# Editing a Nanobody against a RimI-like Acetylase

Target, ribosomal protein S18 acetylase RimI-like enzyme from Actinomycetes (possibly one domain of it): MLARVPPIRPARRDDVERMRAIERAAGEMFRPLGMDLVADDEPLPAAHIQKFVDDDRAWVAEVDGTVAGYLLAAVVDGEGHVEQVSVDPAFAGRRIGAALVEHAASRYGDLTLTTFRDVAWNGPYYERLGFRWSDDDEIGPELRAVREAERAHGLDRWPRGCMRRPSVPGATLAP
Starting design, a nanobody of 113 residues: EVQLVESGGGVVQPGGSLRLSCVASRIIIRYSIMAWYRQTPGNQRDWLATISRHGILVYADSVKGRFTVSRDNAKNTVYLQMNSLRPEDTALYYCRDLFSEYWGQGTLVTVSS

Predicted starting complex, target first:
Amino acid sequence: MLARVPPIRPARRDDVERMRAIERAAGEMFRPLGMDLVADDEPLPAAHIQKFVDDDRAWVAEVDGTVAGYLLAAVVDGEGHVEQVSVDPAFAGRRIGAALVEHAASRYGDLTLTTFRDVAWNGPYYERLGFRWSDDDEIGPELRAVREAERAHGLDRWPRGCMRRPSVPGATLAP
Amino acid sequence: EVQLVESGGGVVQPGGSLRLSCVASRIIIRYSIMAWYRQTPGNQRDWLATISRHGILVYADSVKGRFTVSRDNAKNTVYLQMNSLRPEDTALYYCRDLFSEYWGQGTLVTVSS
């Protein structure tokens, strides 16, 4: 089945404030669930996001010339890690998150992330993208440290965990 | 470009103490997850400790109770206080933003009699 894929490109420095605006808008989706801790978290500072941009570890999806979503990646325990992926709610339902994740997978191979188990656009969504929940003995020391810090910050008030997406043989590569 | 400069290494006797410093530029440590590592010749770098954006400290079992991480946001600096040093702590020590691929040159700690 072929689906229209929005153009993915490296983020530029002039995208950073739009990326932060997307993060604020996406974060507000948690408030109706009573997850004010999540909704009230500020986006990463512009200077911090700019380091991802400068290191070629940030990408945006464009829809009709508008940046509609973004992804920040890192290397954690020697594997690609999705540090942040966010889609402007006004552009929901266009497979933007999937396109961003596929782009990251083409660059890093296996991917990890941390997310909420029961929020519809988190764990269940990532399962449909090929992520599976990691058992405790599958988590390396750097990812474990991330999870412990999240737990101490209070995020485990809602069920949360690590997911992994293995590389898929024969996946299409971007030119 | 991100730069992390480790310092404070040296030669110390077993049971001694050292305090390492990591001065960062072009990142804001307060918003970063900073980590300490060490490397012995012929081995991969070992993770030792992490300080999260929110100040949460996580330690490897091998150093828990002996090493302490702290930070000074005004100086954009992370510290590793190392106590009760043992010969097996002899290594090149690095700090790193956990989500960065940058590695500095490190600072050498030698624990010997």
């Amino acid at each position: 089945m072929l689906a229209r894929v929005p153009p993915i490109r490296p983020a530029r420095r002039d995208d950073v404030e739009r990326m932060r605006a997307i993060e604020r808008a996406a974060g507000e989706m948690f408030r109706p669930l009573g997850m004010d801790l999540v909704a009230d978290d500020e986006p990463l500072p512009a200077a911090h996001i700019q380091k991802f941009v400068d290191d070629d570890r940030a990408w945006v999806a464009e829809v009709d010339g508008t940046v509609a979503g973004y992804l920040l990646a890192a290397v954690v325990d020697g594997e690609g890690h999705v540090e942040q992926v966010s889609v402007d709610p006004a552009f929901a339902g266009r497979r933007i998150g999937a396109a961003l994740v596929e782009h990251a997978a083409s660059r890093y191979g296996d991917l990890t992330l941390t997310t909420f188990r029961d929020v519809a656009w988190n764990g269940p969504y990532y399962e449909r993208l090929g992520f599976r929940w990691s058992d405790d003995d599958e988590i390396g020391p750097e990812l474990r440290a991330v999870r412990e810090a999240e737990r101490a910050h209070g995020l485990d008030r809602w069920p949360r965990g690590c997911m992994r997406r293995p590389s898929v043989p024969g996946a299409t590569l971007a030119p | 470009e991100v730069q992390l400069v480790e310092s404070g290494g040296g030669v110390v006797q077993p049971g001694g103490s050292l305090r390492l410093s990591c001065v960062a530029s072009r990142i804001i440590i307060r918003y970063s997850i900073m980590a300490w590592y060490r490397q012995t010749p012929g081995n991969q770098r070992d993770w030792l400790a992490t300080i999260s954006r929110h100040g949460i400290l996580v330690y490897a079992d091998s150093v828990k109770g002996r090493f302490t991480v702290s930070r000074d946001n005004a100086k954009n600096t992370v510290y590793l206080q190392m106590n009760s040093l043992r010969p097996e702590d002899t290594a090149l020590y690095y700090c790193r933003d956990l989500f960065s691929e940058y590695w500095g040159q490190g600072t050498l700690v030698t624990v010997s009699s």

Enzymes of the RimI type acetylate the N-terminus of ribosomal protein S18. No molecule described here has been made or assayed; structures and binding effects alike are computed. Residues are numbered sequentially along each chain as shown, not by an antibody scheme.

The target site combines two helical stretches, roughly Ala47 to Asp55 and Pro141 to His153, with strand residues Ala73 to Val76, His81 and Glu83, and loop residues such as Asp41, Leu44 and Arg57. It is a mixed surface: small nonpolar alanines and valines lie among acids (Asp41, Glu83, Glu142) and bases (Lys51, Arg57). The starting nanobody has no dependable predicted placement on it, so its contacts cannot be listed. Each candidate below is compared with the reference, the best design so far.

1. The first candidate carries F99V in CDR3, exchanging a large aromatic side chain for a small branched one. What Phe99 touches in the starting design is unresolved. Predicted affinity is lower, and the starting design remains the reference. Val99 has no reliable placement either, so the contacts offer no explanation.

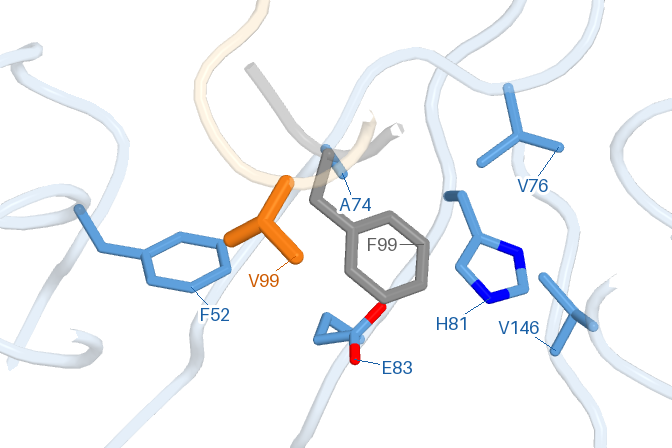
F99V in CDR3, with the old side chain gray, the new one orange and target residues including Phe52, Val76, Glu83 and Val146 blue. Only one of the repeated predictions is pictured each time, with dashes for its possible hydrogen bonds; the text counts only contacts that most of the models share.

2. The next candidate, I33R/H54R, puts one arginine in CDR1 and another in CDR2. Neither Ile33 nor His54 has a known partner in the reference. The pair is predicted to be damaging, and the reference keeps Ile33 and His54. With no trustworthy pose before or after, the loss can be assigned to neither arginine.

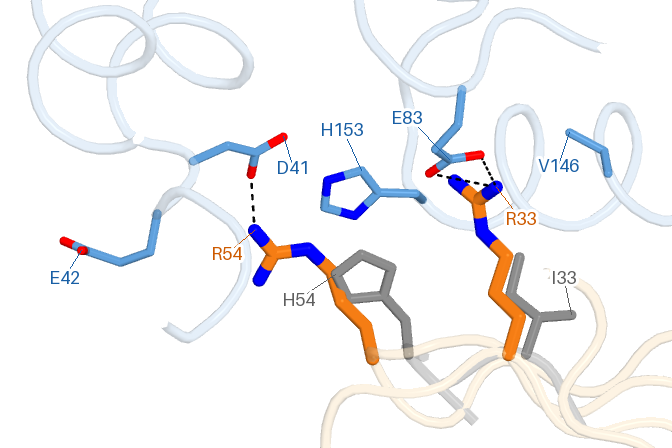
I33R and H54R, shown with target residues Asp41, Glu83, Val146 and His153.

3. L98G removes a bulky nonpolar side chain from CDR3. Leu98 has no resolved contact beforehand. The result is a predicted gain, and Gly98 is carried into the new reference. The complex now has a usable pose, in which Gly98 only grazes the target's Arg57 and Ala74. Since glycine contributes so little contact itself, the benefit may come from relieving bulk or freeing the loop.

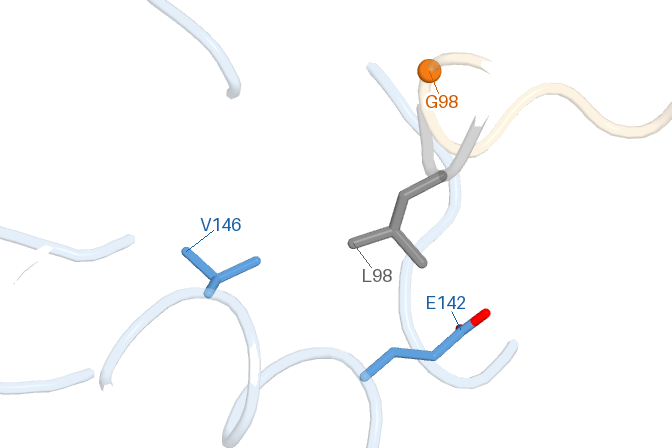
L98G in CDR3, near target residues Glu142 and Val146.

4. H54R is now tried alone. In the reference, His54 of CDR2 lies against the target's His153. Predicted affinity decreases sharply, and His54 stays. The confident placement disappears with the edit, so no new contact can be read for Arg54, and the old contact alone does not explain so large a drop.

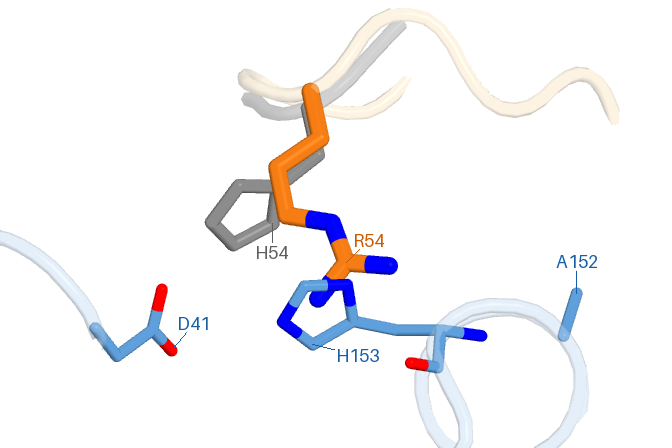
H54R laid onto the earlier design's pose, with target residues Asp41, Ala152 and His153.

5. F99Y/E101T changes two CDR3 positions. Phe99 rests on the target's Val76, Glu142 and Val146, while Glu101 lies against Val75. Together the edits are predicted to be strongly damaging, and both original residues remain in the reference. No reliable pose survives. Tyrosine's added hydroxyl may suit the nonpolar part of this site poorly, but the share of each edit is unknown.

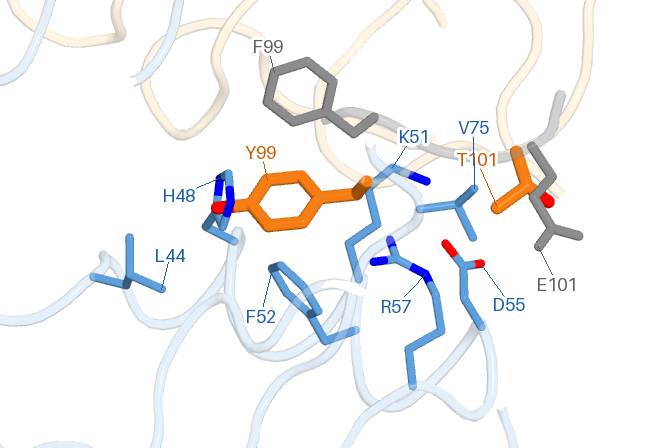
F99Y and E101T laid onto the earlier design's pose, near target residues Lys51, Phe52, Arg57 and Val75.

6. V58T alters the end of CDR2, where Val58 sits on the target's Ala145, Glu148 and Ala149. The two side chains are similar in size, but threonine is more polar. The outcome is a large predicted loss, so Val58 is retained. The modelled placement is no longer dependable; a likely reason is that a hydroxyl is less at home than a methyl group against the alanines.

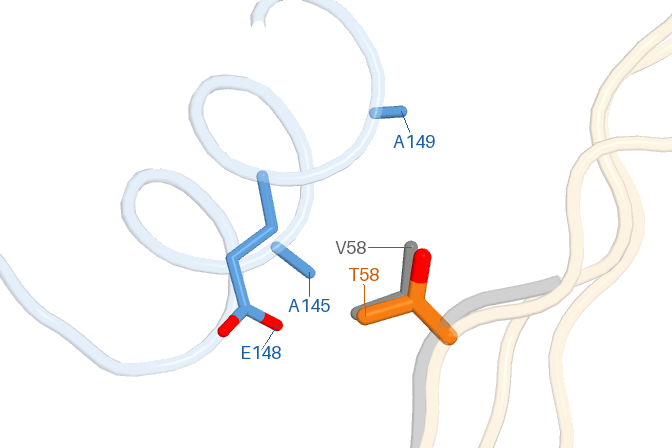
V58T laid onto the earlier design's pose, with target residues Ala145, Glu148 and Ala149.

7. F99V returns, this time in the reference containing Gly98. Phe99 still covers the target's Val76, Glu142 and Val146. Predicted affinity is far lower, and phenylalanine stays. Val99 has no confident contacts; its smaller surface probably cannot replace what the aromatic ring covers in this setting.

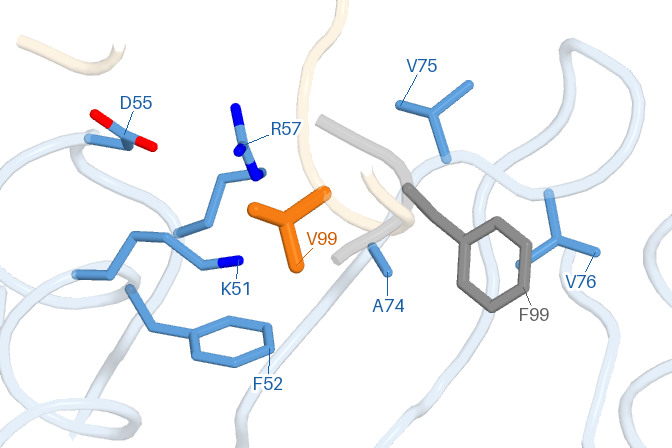
F99V in CDR3, with target residues including Phe52, Arg57, Val75 and Val76.

8. I33R is tested without a partner. Ile33 of CDR1 makes only marginal contact with the target's Glu83. The edit is predicted to be highly advantageous, and Arg33 joins Gly98 in the reference. Arg33 forms a salt bridge with Glu83 and also lies along Val146. Phe99 shifts from Val76, Glu142 and Val146 to His48 and Phe52, and its backbone hydrogen-bonds to Arg57. Pairing a positive side chain with an acid that isoleucine could not satisfy is the simplest explanation.

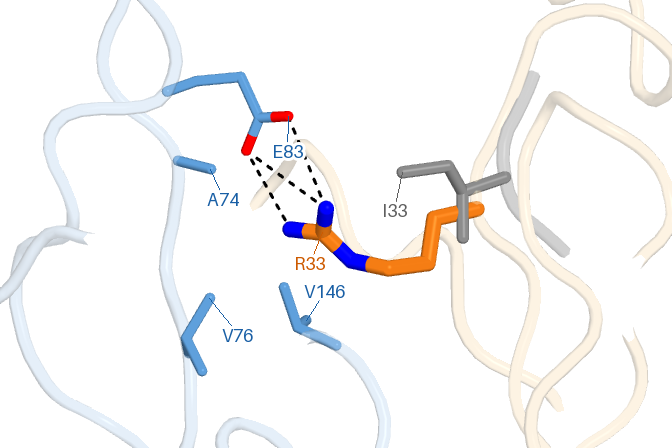
I33R in CDR1, with target residues Ala74, Val76, Glu83 and Val146.

9. Y31K/V58G touches CDR1 and CDR2 together. Tyr31 lies on the target's Pro45 and His48; Val58 covers Ala145, Glu148 and Ala149. A large predicted loss follows, leaving both positions as they were. The pose is no longer reliable. The candidate gives up an aromatic ring and a nonpolar side chain at once, so the damage cannot be divided between them.

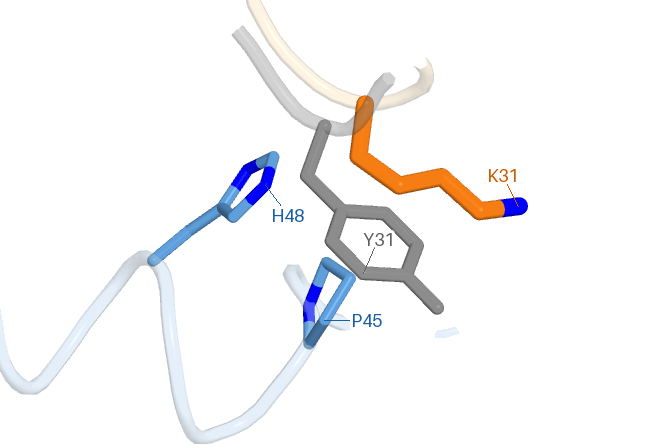
Y31K in CDR1, with target residues Pro45 and His48.

10. V58T is repeated, now beside Arg33. Val58 again contacts the target's Ala145, Glu148 and Ala149. Predicted affinity falls steeply once more, and valine is kept. This time a pose can be read: Thr58 still touches Ala145 and Glu148 but not Ala149. Arg33 leaves Val146, Phe99 trades His48 and Phe52 for Val76 and a backbone hydrogen bond with Val75, and the binder's Arg26 comes near the target's like-charged Arg13. Threonine's polarity against a largely nonpolar patch remains a plausible cause.

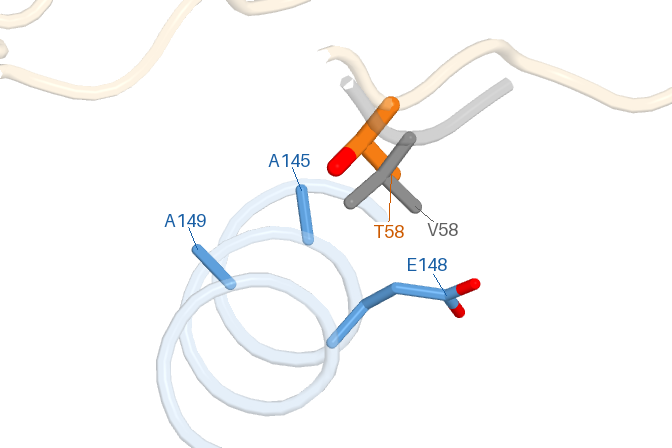
V58T in CDR2, with target residues Ala145, Glu148 and Ala149.

11. R26E/R33M replaces two CDR1 arginines. Arg26 merely brushes the target's Lys51, whereas Arg33 holds its salt bridge with Glu83 and contacts Val146. The pair is predicted to be severely damaging, and both arginines stay. Neither Glu26 nor Met33 keeps a steady target contact. Uncharged methionine cannot replace the salt bridge, which probably matters here, although the effect of R26E is not separated.

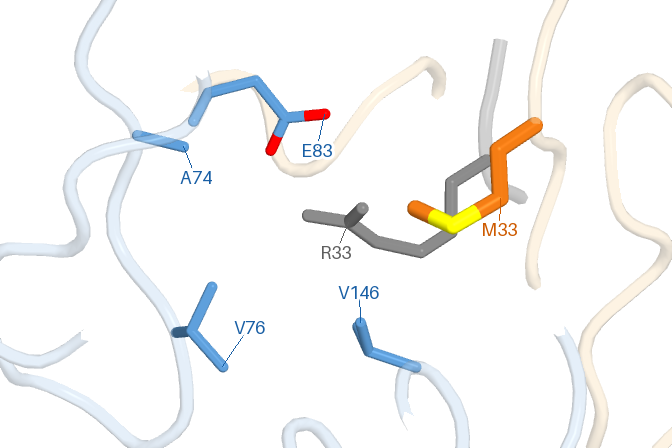
R33M in CDR1, with target residues Ala74, Val76, Glu83 and Val146.

12. S32D/F99V joins a CDR1 edit to a CDR3 edit. Ser32 has only slight contact with the target's His48; Phe99 packs against His48, Phe52 and Glu83, with its backbone hydrogen-bonded to Arg57. The combination gives a predicted gain, and Asp32 and Val99 enter the reference. Asp32 hydrogen-bonds to His48 and forms a salt bridge with Lys51, while Val99 keeps all but the Glu83 contact. The new charge pairing is a likely contributor, but the pair does not show what each edit does alone.

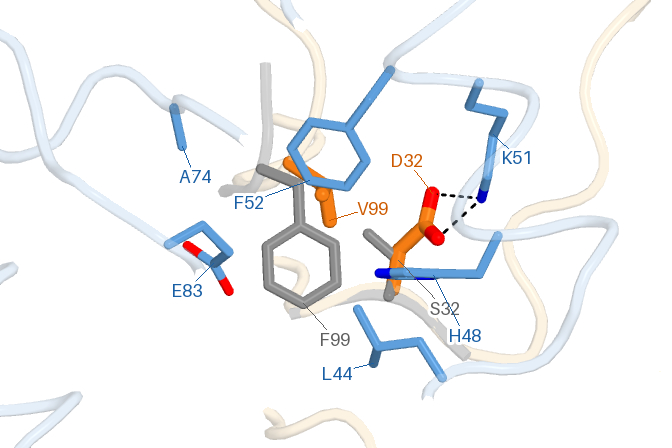
S32D and F99V, with target residues including His48, Lys51, Phe52 and Glu83.

13. I56F/V58A enlarges one CDR2 side chain and shrinks another. Ile56 lies on the target's Ala149, Ala152 and His153, and Val58 on Ala145, Glu148 and Ala149. Predicted affinity is much lower, so Ile56 and Val58 remain. Phe56 loses Ala149, Ala58 retains only Glu148, and the binder's Tyr37 loses a hydrogen bond to Glu142. Poorer coverage of the alanines is a reasonable inference, with the two edits' shares unresolved.

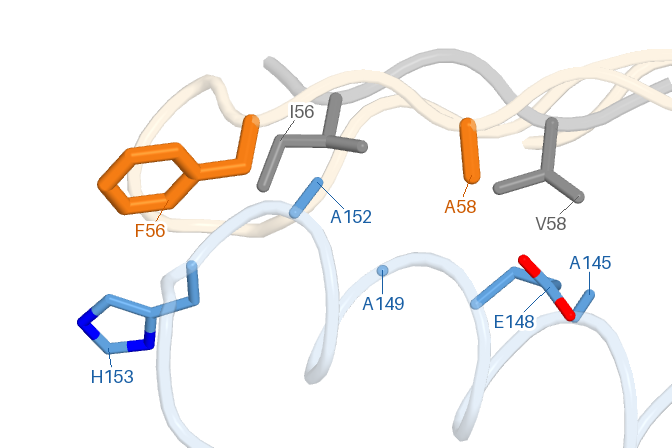
I56F and V58A in CDR2, with target residues Ala145, Glu148, Ala149, Ala152 and His153.

14. H54R/I56T also edits CDR2 twice. His54 rests on the target's His153, and Ile56 on Ala149, Ala152 and His153. The pair is predicted to be advantageous, and both edits are carried forward. Arg54 keeps His153 and adds a salt bridge with Asp41; Thr56 keeps both alanines but not His153. The opposite charges of Arg54 and Asp41 may account for part of the gain, though I56T is never tested alone.

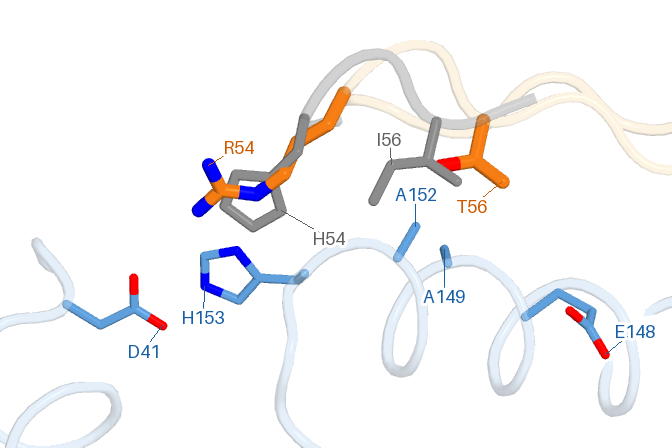
H54R and I56T in CDR2, with target residues Asp41, Glu148, Ala149, Ala152 and His153.

15. R96N/S100N places two asparagines in CDR3. Arg96 forms a salt bridge with the target's Glu142, and its side chain hydrogen-bonds to the backbone of Val75; Ser100 lies only at the margin of Asp55, Arg57 and Val75. There is a large predicted loss, and the reference is unchanged. The confident pose vanishes. Neutral asparagine cannot form arginine's salt bridge, a probable factor, although S100N is not isolated.

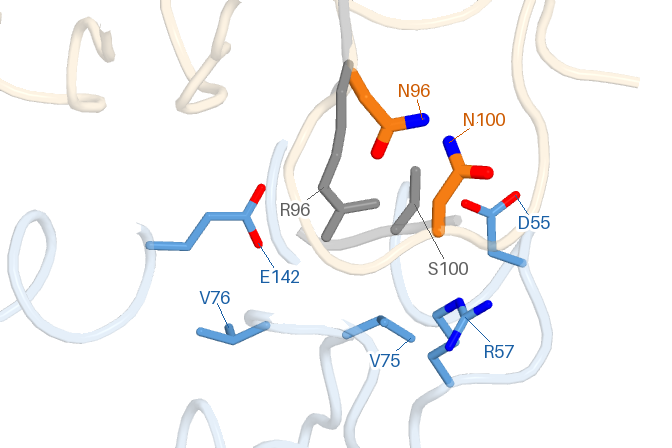
R96N and S100N laid onto the earlier design's pose, with target residues Arg57, Val75, Val76 and Glu142.

The best design overall is therefore the one from candidate 14, carrying S32D, I33R, H54R, I56T, L98G and F99V. It is predicted to bind far better than the starting design, with a confident modelled interface.

Final design: EVQLVESGGGVVQPGGSLRLSCVASRIIIRYDRMAWYRQTPGNQRDWLATISRRGTLVYADSVKGRFTVSRDNAKNTVYLQMNSLRPEDTALYYCRDGVSEYWGQGTLVTVSS

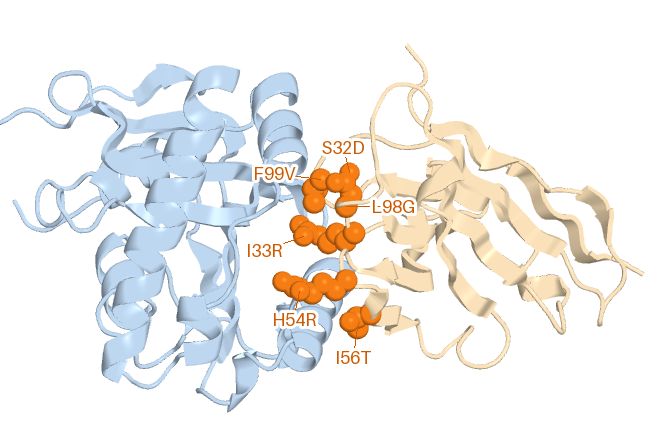
The whole final complex, with the target pale blue, the binder pale orange and the side chains that differ from the start as orange spheres.

What this target wants, as far as the predictions go, is charge matched to charge around a close-fitting nonpolar patch. The clearest case is position 33, where arginine facing Glu83 is favored on its own over isoleucine. Arg96 facing Glu142 and Asp32 facing Lys51 follow the same logic, but both were tested only alongside other edits. In the final model Asp97 also pairs with Lys51.

Position 58 calls for valine, which lies against Ala145 and Glu148: threonine is predicted to be damaging in two settings, and glycine and alanine each appear in losing pairs. At position 56, threonine is acceptable beside Arg54, while phenylalanine appears only in a losing pair. Tyr31, against Pro45 and His48, is best left aromatic, with the caution that its lysine replacement was never tried alone. Glycine is favored over leucine at position 98.

Two positions depend on their surroundings. Arg54 is predicted to be damaging alone but appears in a gain once Thr56 accompanies it in a later reference. Val99 is unfavorable in two earlier settings, yet belongs to a gain alongside Asp32. The predictions therefore favor keeping the charge pairs, avoiding polar or undersized replacements at position 58, and retesting an edit when its neighbors change.